A minibinder against adenylate kinase

The surface covered by this binder lay on adenylate kinase, where two helices, two short stretches of strand and their adjoining loops offered a mixture of nonpolar and polar side chains. All structures and binding effects described here came from computation, and none was measured.

The target sequence was: MIIFITGPTHTGKTKLAQKLLERLHIPYLSIDHLKMGLIRTRTIPFSVEDDENLTACLWPIVREIAKTALENDQDLIIEGCYFPCTWRNDFTPDEQKTIRMLAIALDPAYIDMHFDAIVRHANDIETRLDDSGLTKTALMRENAAFIQRFQEAGETVHVIRDDYEAQTRDLVNRLNRKDGA

The 66-residue starting binder was: SKAPRDFVKNLRKMAKKLSPEDAAAVNEKLDKTEEKMDKEDESKIFFNLLLILLLIIQLIRSQANQ

Backbone model:
């Protein structure tokens, strides 16, 4: 079983991946680590802020890692910001039966209410190089756009509205089966 | 070659640092990979073993953070 976890920055994708690892015994790959490896080795010429070009170059690599895991009957979680909303087009129907997409986002009202806590949680799990430029309005806009884009593509988006821990626990519980749910 | 079997042996040794439940899950994945060693390309076997190594490292890190 392959699990994709995607969403805007600061949505706790890595925390969710870690909860699933602990419950399901499935390792996770962070696309951010792949991204930084490729940038630091100068394998790709893009900056960390060039999301469209980063998605275009990272997604094919992630896709082929996922296909390799499927071919080898291995379980893998892949988490990051670099999933195209059209990702299903790159998989056969049989491959899609073994893939679960968890698209997560923060409701703009939740961001408006909890912005300081959201920034603190990012520091607990991962460090972002450029968090100093993040504004409440920018994060709200990013999440609203993500929700619209993924929903228009026919994907379910798990929107955090009031209780992050309860909502993510419910996601984990729905996936917590030994037969790969 | 002998290298994939040596890798499994080392991973089982690392798995001893895990809780009994986590070690059992890791050892089950190792058992399934060993069943494939004579049937599959060595590169596919090493891919599977690298994912199991990643799982062990992440479980160890999870325990240290608790």
């Amino acid at each position: 079983m392959i699990i994709f976890i995607t969403g805007p920055t600061h949505t706790g994708k890595t925390k969710l991946a870690q909860k699933l690892l602990e419950r399901l015994h499935i390792p996770y790959l962070s696309i951010d680590h792949l991204k930084m490896g490729l940038i630091r080795t100068r394998t790709i010429p893009f900056s960390v802020e060039d999301d469209e070009n980063l998605t275009a170059c990272l997604w094919p690599i992630v896709r082929e890692i996922a296909k390799t895991a499927l071919e080898n009957d291995q379980d893998l979680i892949i988490e990051g910001c670099y999933f195209p909303c059209t990702w299903r087009n790159d998989f056969t129907p049989d491959e899609q039966k073994t893939i679960r997409m968890l698209a997560i986002a923060l409701d703009p009202a939740y961001i408006d209410m909890h912005f300081d806590a959201i920034v603190r949680h990012a520091n607990d799990i991962e460090t972002r190089l450029d968090d100093s430029g993040l504004t409440k309005t920018a994060l709200m806009r990013e999440n609203a756009a993500f929700i619209q884009r993924f929903q228009e593509a026919g994907e379910t988006v798990h929107v955090i509205r009031d209780d992050y821990e309860a909502q993510t626990r419910d996601l984990v519980n729905r996936l917590n089966r030994k037969d790969g749910a | 070659s002998k290298a994939p079997r040596d890798f499994v042996k080392n991973l089982r040794k690392m798995a001893k640092k895990l809780s009994p439940e986590d070690a059992a899950a890791v050892n089950e994945k190792l058992d399934k990979t060993e069943e494939k060693m004579d049937k599959e390309d060595e590169s596919k076997i090493f891919f599977n073993l690298l994912l199991i190594l990643l799982l062990i490292i992440q479980l160890i890190r999870s325990q240290a953070n608790q």

The binder's second helix met target His25 and Asp75, while its third ran from target Asn72, past Pro27, to Leu21 and Glu22. Each step began from the best design so far, and its replacements were carried forward only if predicted binding improved.

The first step, Asp22→Asn/Asn48→Glu/Leu55→Pro, gave much weaker computed binding. Binder Asp22 had hydrogen-bonded to target His25, Asn48 had rested against target Gln74, and Leu55 had covered target Leu21, His25 and Pro27. The variant could not be placed reliably. Proline within a helix was a plausible cause, though it was not tested alone.

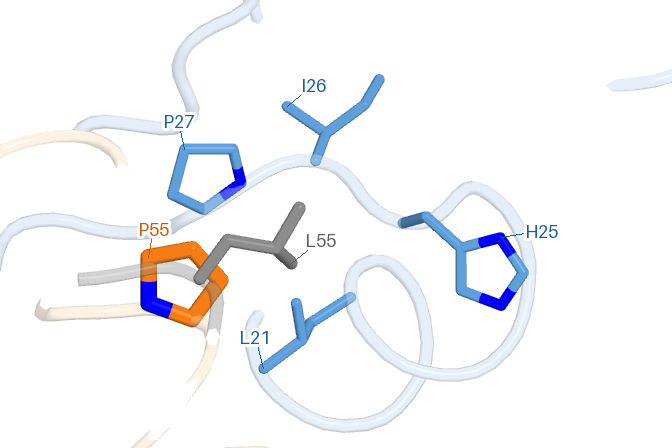
Binder Leu55→Pro is shown beside target Leu21, His25, Ile26 and Pro27, with the old side chain gray, the new one orange and the target's residues blue. Only one of the repeated predictions is pictured each time, with dashes for its possible hydrogen bonds; some don't hold up in repeat predictions, and the text doesn't count them.

In this binder, Lys29→His/Asp41→Ser was predicted to reduce binding. Binder Lys29 had leaned on target His25 and formed a salt bridge with target Asp75. Histidine instead hydrogen-bonded to the His25 backbone, probably a poor exchange for the charge pair. Binder position 41 made no lasting contact either way, and Phe47 lost touch with target Asn72.

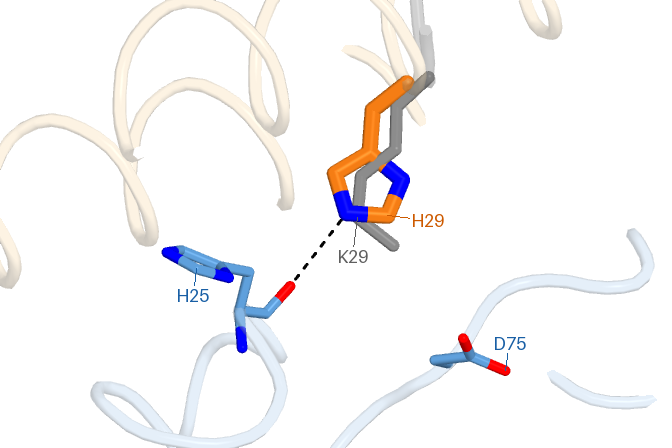
Binder Lys29→His is shown with target His25 and Asp75.

Modelled binding strength for the Asp22→Gln/Gln58→Val/Ser62→Leu variant seemed far lower than for the starting design. Binder Gln58 had lain against target Leu21 and Tyr28, hydrogen-bonding to the latter's backbone, while Ser62 had bonded to target Glu22. No dependable arrangement emerged, perhaps because valine and leucine side chains cannot supply those bonds.

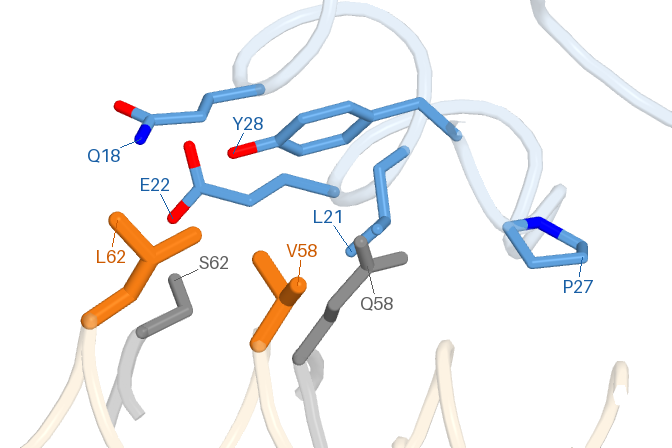
Binder Gln58→Val/Ser62→Leu appears near target Leu21, Glu22 and Tyr28.

For Lys29→Leu/Phe47→Pro, the computation gave much weaker binding. The replacements removed the charge that paired with target Asp75 and the ring that covered target Thr68, Ala69 and Asn72. The binder's placement became uncertain, and either loss, or a helix distorted by proline, could have been responsible.

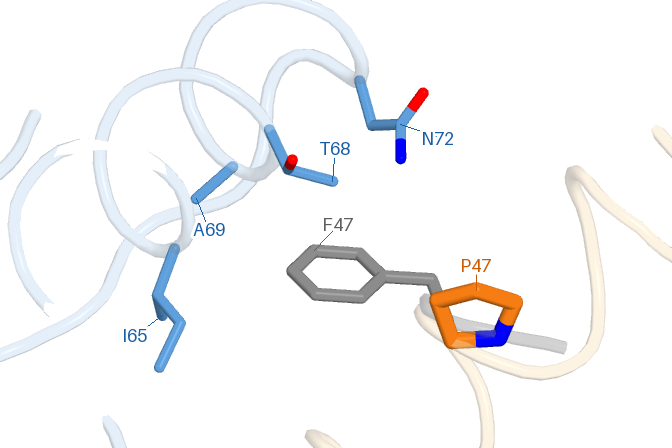
Binder Phe47→Pro is drawn with target Ile65, Thr68, Ala69 and Asn72.

In the next step, Leu59→Val/Arg61→Gly reduced predicted binding. Binder Leu59 had spanned target Leu21 and His25, whereas the shorter valine only grazed Leu21. Glycine gave up the arginine's hydrogen bond to target Tyr28. Both new residues also favor helices less, which may have added to the cost.

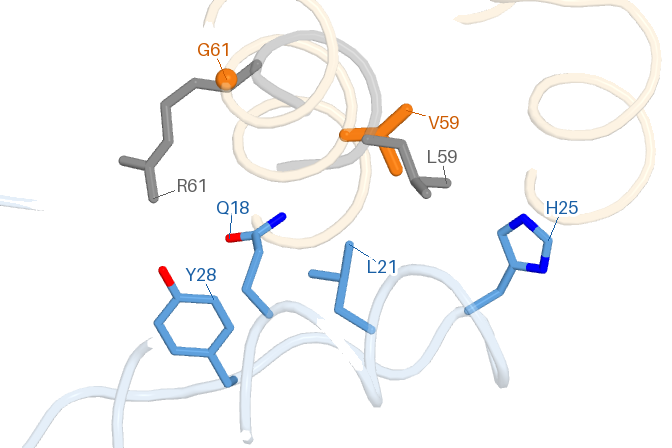
Binder Leu59→Val/Arg61→Gly appears with target Leu21, His25 and Tyr28.

Predicted binding strength for Asp22→His/Leu59→Tyr was lower than for the starting design. Binder position 22 moved its hydrogen bond from target His25 to Glu22, and binder Ser62 stopped packing against that glutamate. The new tyrosine still touched target Leu21 and now hydrogen-bonded to His25, but this rearranged polar network apparently fitted less well.

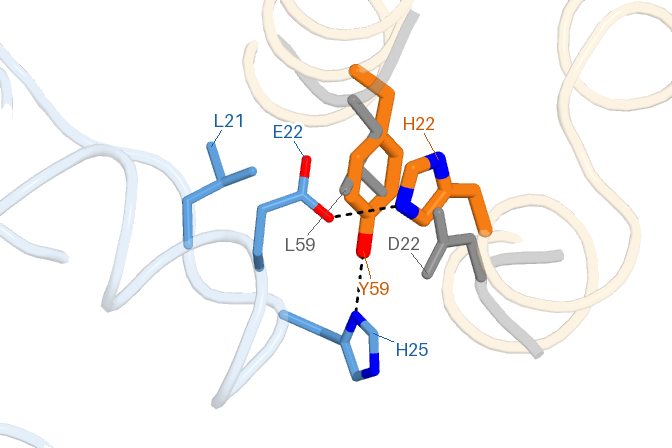
Binder Asp22→His/Leu59→Tyr is shown beside target Leu21, Glu22 and His25.

The computed result for Asp22→Tyr/Lys44→Arg was tighter binding. Binder Tyr22 lay against target His25, which now hydrogen-bonded to binder Glu21 instead. Arg44 kept the lysine's contact with target Asn72 and added hydrogen bonds to it and to the target Glu71 backbone, as arginine's several donors allow. Binder Leu55 shifted from target Leu21 to Ile26, and binder Leu59 left His25. Either replacement could have supplied the gain, and both were carried forward.

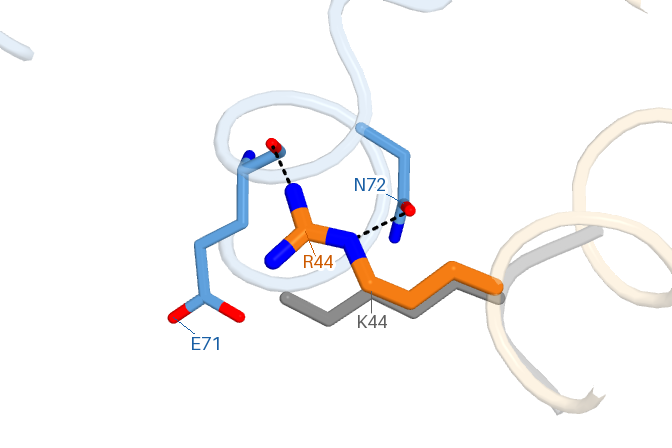
Binder Lys44→Arg is drawn with target Glu71 and Asn72.

In this new binder, Ser19→Pro/Tyr22→Asp/Arg44→Lys reduced modelled binding. Binder position 19, in a loop, had no steady contact before or after. The reversions restored the aspartate's bond to target His25 but removed the arginine's hydrogen bonds and binder Glu21's hold on His25. That supported the value of the previous pair, although proline may also have mattered.

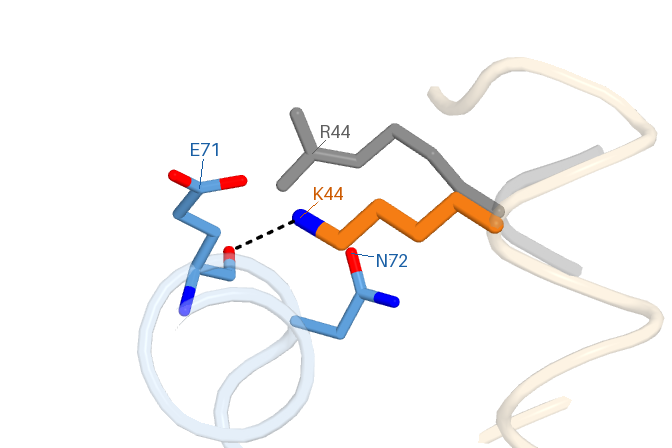
Binder Arg44→Lys is drawn with target Glu71 and Asn72.

Computed binding strength for Asn48→Glu/Leu51→Trp/Gln66→Asn seemed lower than for the best design so far. Tryptophan kept the leucine's contact with target Gln74 and reached Leu76, but binder Glu48 only brushed target Asn72 and Gln74. The binder's last residue still skimmed target Glu22. Elsewhere, the salt bridge to target Asp75, binder Glu21's hydrogen bond and Phe47's contact with target Ala69 disappeared, suggesting that added bulk or charge had shifted the binder.

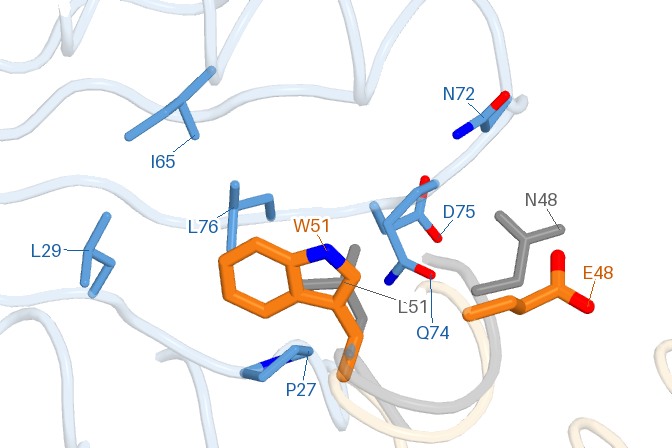
Binder Asn48→Glu/Leu51→Trp appears near target Asn72, Gln74, Asp75 and Leu76.

For Glu35→Ser/Leu59→Phe/Ile60→Leu, the computation gave tighter binding. Binder Leu59 had been touching only target Leu21, whereas phenylalanine reached His25 too, and binder Leu55 returned from target Ile26 to Leu21. Positions 35 and 60 of the binder made no steady contact, so the larger nonpolar ring was the likeliest contributor, though it was never isolated. All three replacements were kept.

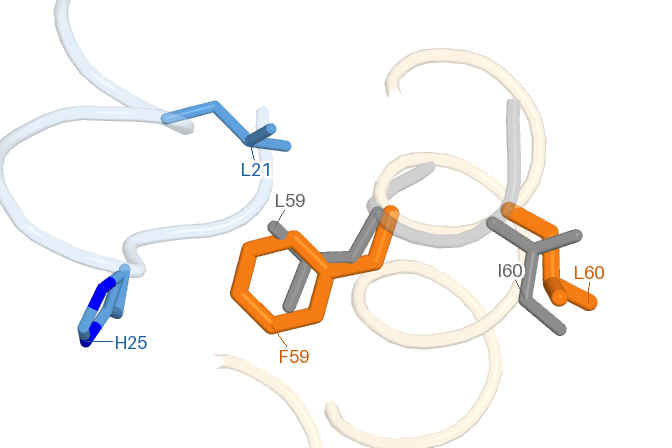
Binder Leu59→Phe/Ile60→Leu is shown with target Leu21 and His25.

In the resulting binder, Tyr22→Lys/Arg44→Thr/Leu51→Lys was predicted to reduce binding sharply. The old side chains had rested on target His25, Asn72 and Gln74, respectively, and the variant found no trustworthy placement. Burying a charge at binder position 51 may have been costly, as may losing the ring and shortening the arginine.

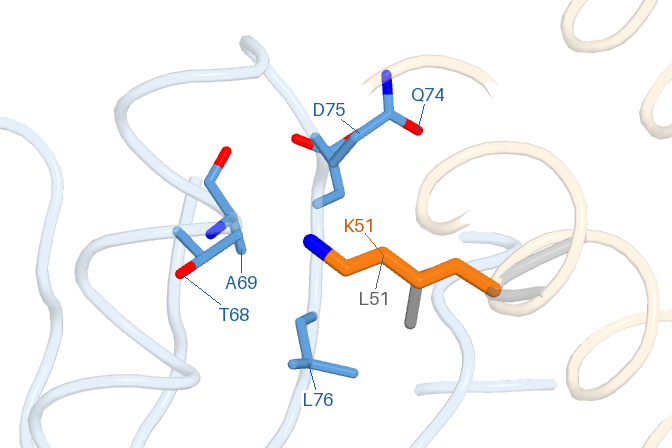
Binder Leu51→Lys, laid onto the earlier design's pose, appears near target Gln74, Asp75 and Leu76.

Expected binding strength for Tyr22→Asp/Arg44→Lys/Ser62→Ala was far lower than for the best design so far. Besides reversing earlier replacements facing target His25 and Asn72, this step removed the hydroxyl that bonded to target Glu22, and no reliable complex emerged. The same reversions had cost less before, hinting that binder Ser62 mattered, although the surrounding sequence differed.

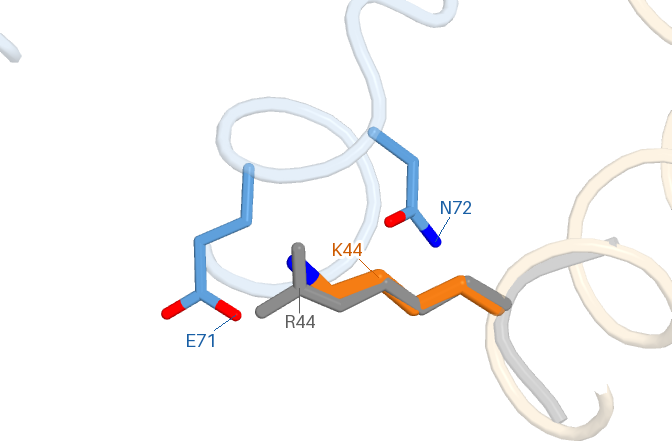
Binder Arg44→Lys is shown beside target Glu71 and Asn72.

The computed result for Phe47→Gln/Leu55→Ser/Ser62→Asn was much weaker binding. Polar groups replaced the binder's nonpolar cover over the target patches around Ala69 and Pro27, and the serine facing target Glu22 gave way to a larger amide. The new contacts could not be established, but lost hydrophobic packing was a reasonable explanation.

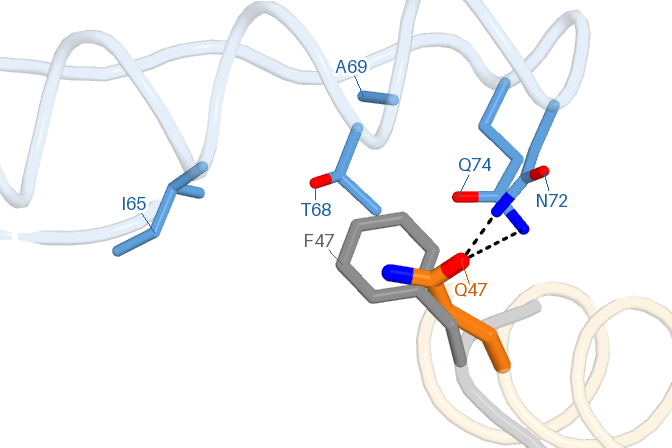
Binder Phe47→Gln appears near target Thr68, Ala69 and Asn72.

In this binder, Glu21→Arg/Leu51→Ile/Leu54→Val reduced predicted binding. Arginine preserved the glutamate's contacts with target His25. Binder position 51, however, moved from target Gln74 to Leu76, and Val54 scarcely reached target Pro27 and Tyr28, where leucine had sat against Pro27. The beta-branched side chains probably suited this stretch of helix less well.

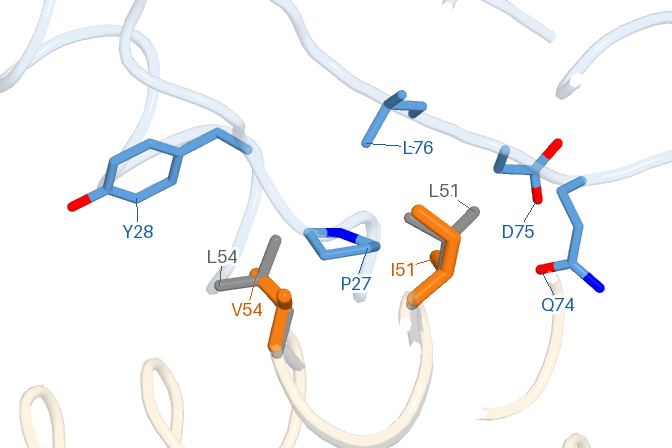
Binder Leu51→Ile/Leu54→Val is drawn with target Pro27, Tyr28, Gln74 and Leu76.

Modelled binding strength for Tyr22→Phe/Arg44→Asp seemed far lower than for the best design so far. Binder Phe22 retained target His25 and added Leu21, while Asp44 still touched target Asn72. Binder Lys32 gained a salt bridge to target Asp73, and Phe59 lost target His25. These contacts did not explain so large a drop, though a negative charge near target Glu71 may have contributed.

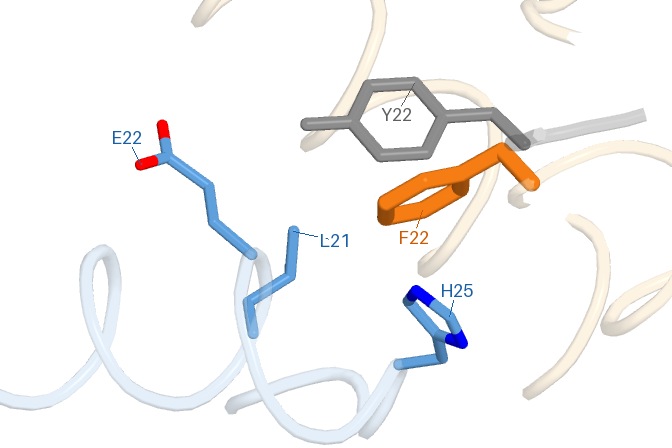
Binder Tyr22→Phe is shown with target Leu21, Glu22 and His25.

The best design overall carried Asp22→Tyr/Glu35→Ser/Lys44→Arg/Leu59→Phe/Ile60→Leu. It was predicted to bind far better than the start, with a confidently modelled interface.

Its sequence was: SKAPRDFVKNLRKMAKKLSPEYAAAVNEKLDKTESKMDKEDESRIFFNLLLILLLIIQFLRSQANQ

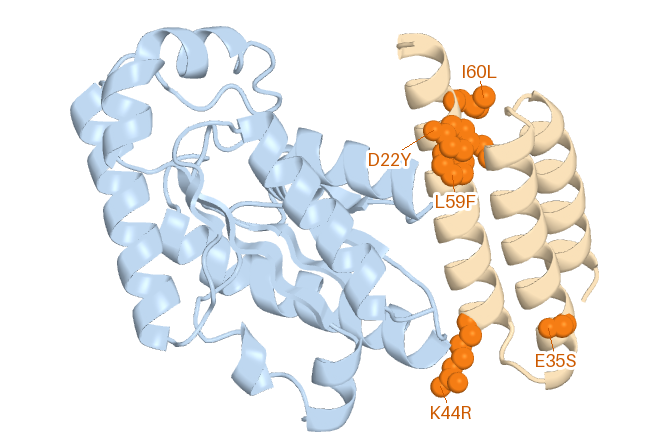
The whole final complex shows the target in pale blue, the binder in pale orange and the side chains that differ from the start as orange spheres.

Taken together, the predictions favored a nonpolar stripe along the binder's third helix: Phe47 over target Thr68, Ala69 and Asn72, Leu51 against target Gln74, Leu54 and Leu55 on target Pro27, and Phe59 across target Leu21 and His25. They also favored surrounding that histidine with binder Tyr22, Ala25 and a hydrogen-bonding partner at position 21.

Around the stripe, the preferred polar residues were binder Lys29 for target Asp75, Asn48 for Gln74, Gln58 for the Tyr28 backbone, Ser62 for Glu22, and Arg44 for Asn72, although the arginine kept only its packing in the final model. Because replacements always came in groups, these individual preferences remained inferences. The predictions argued against proline within the binding helix, shorter or polar residues along the stripe, extra bulk or charge at binder position 51, and acidic side chains at positions 44 and 48.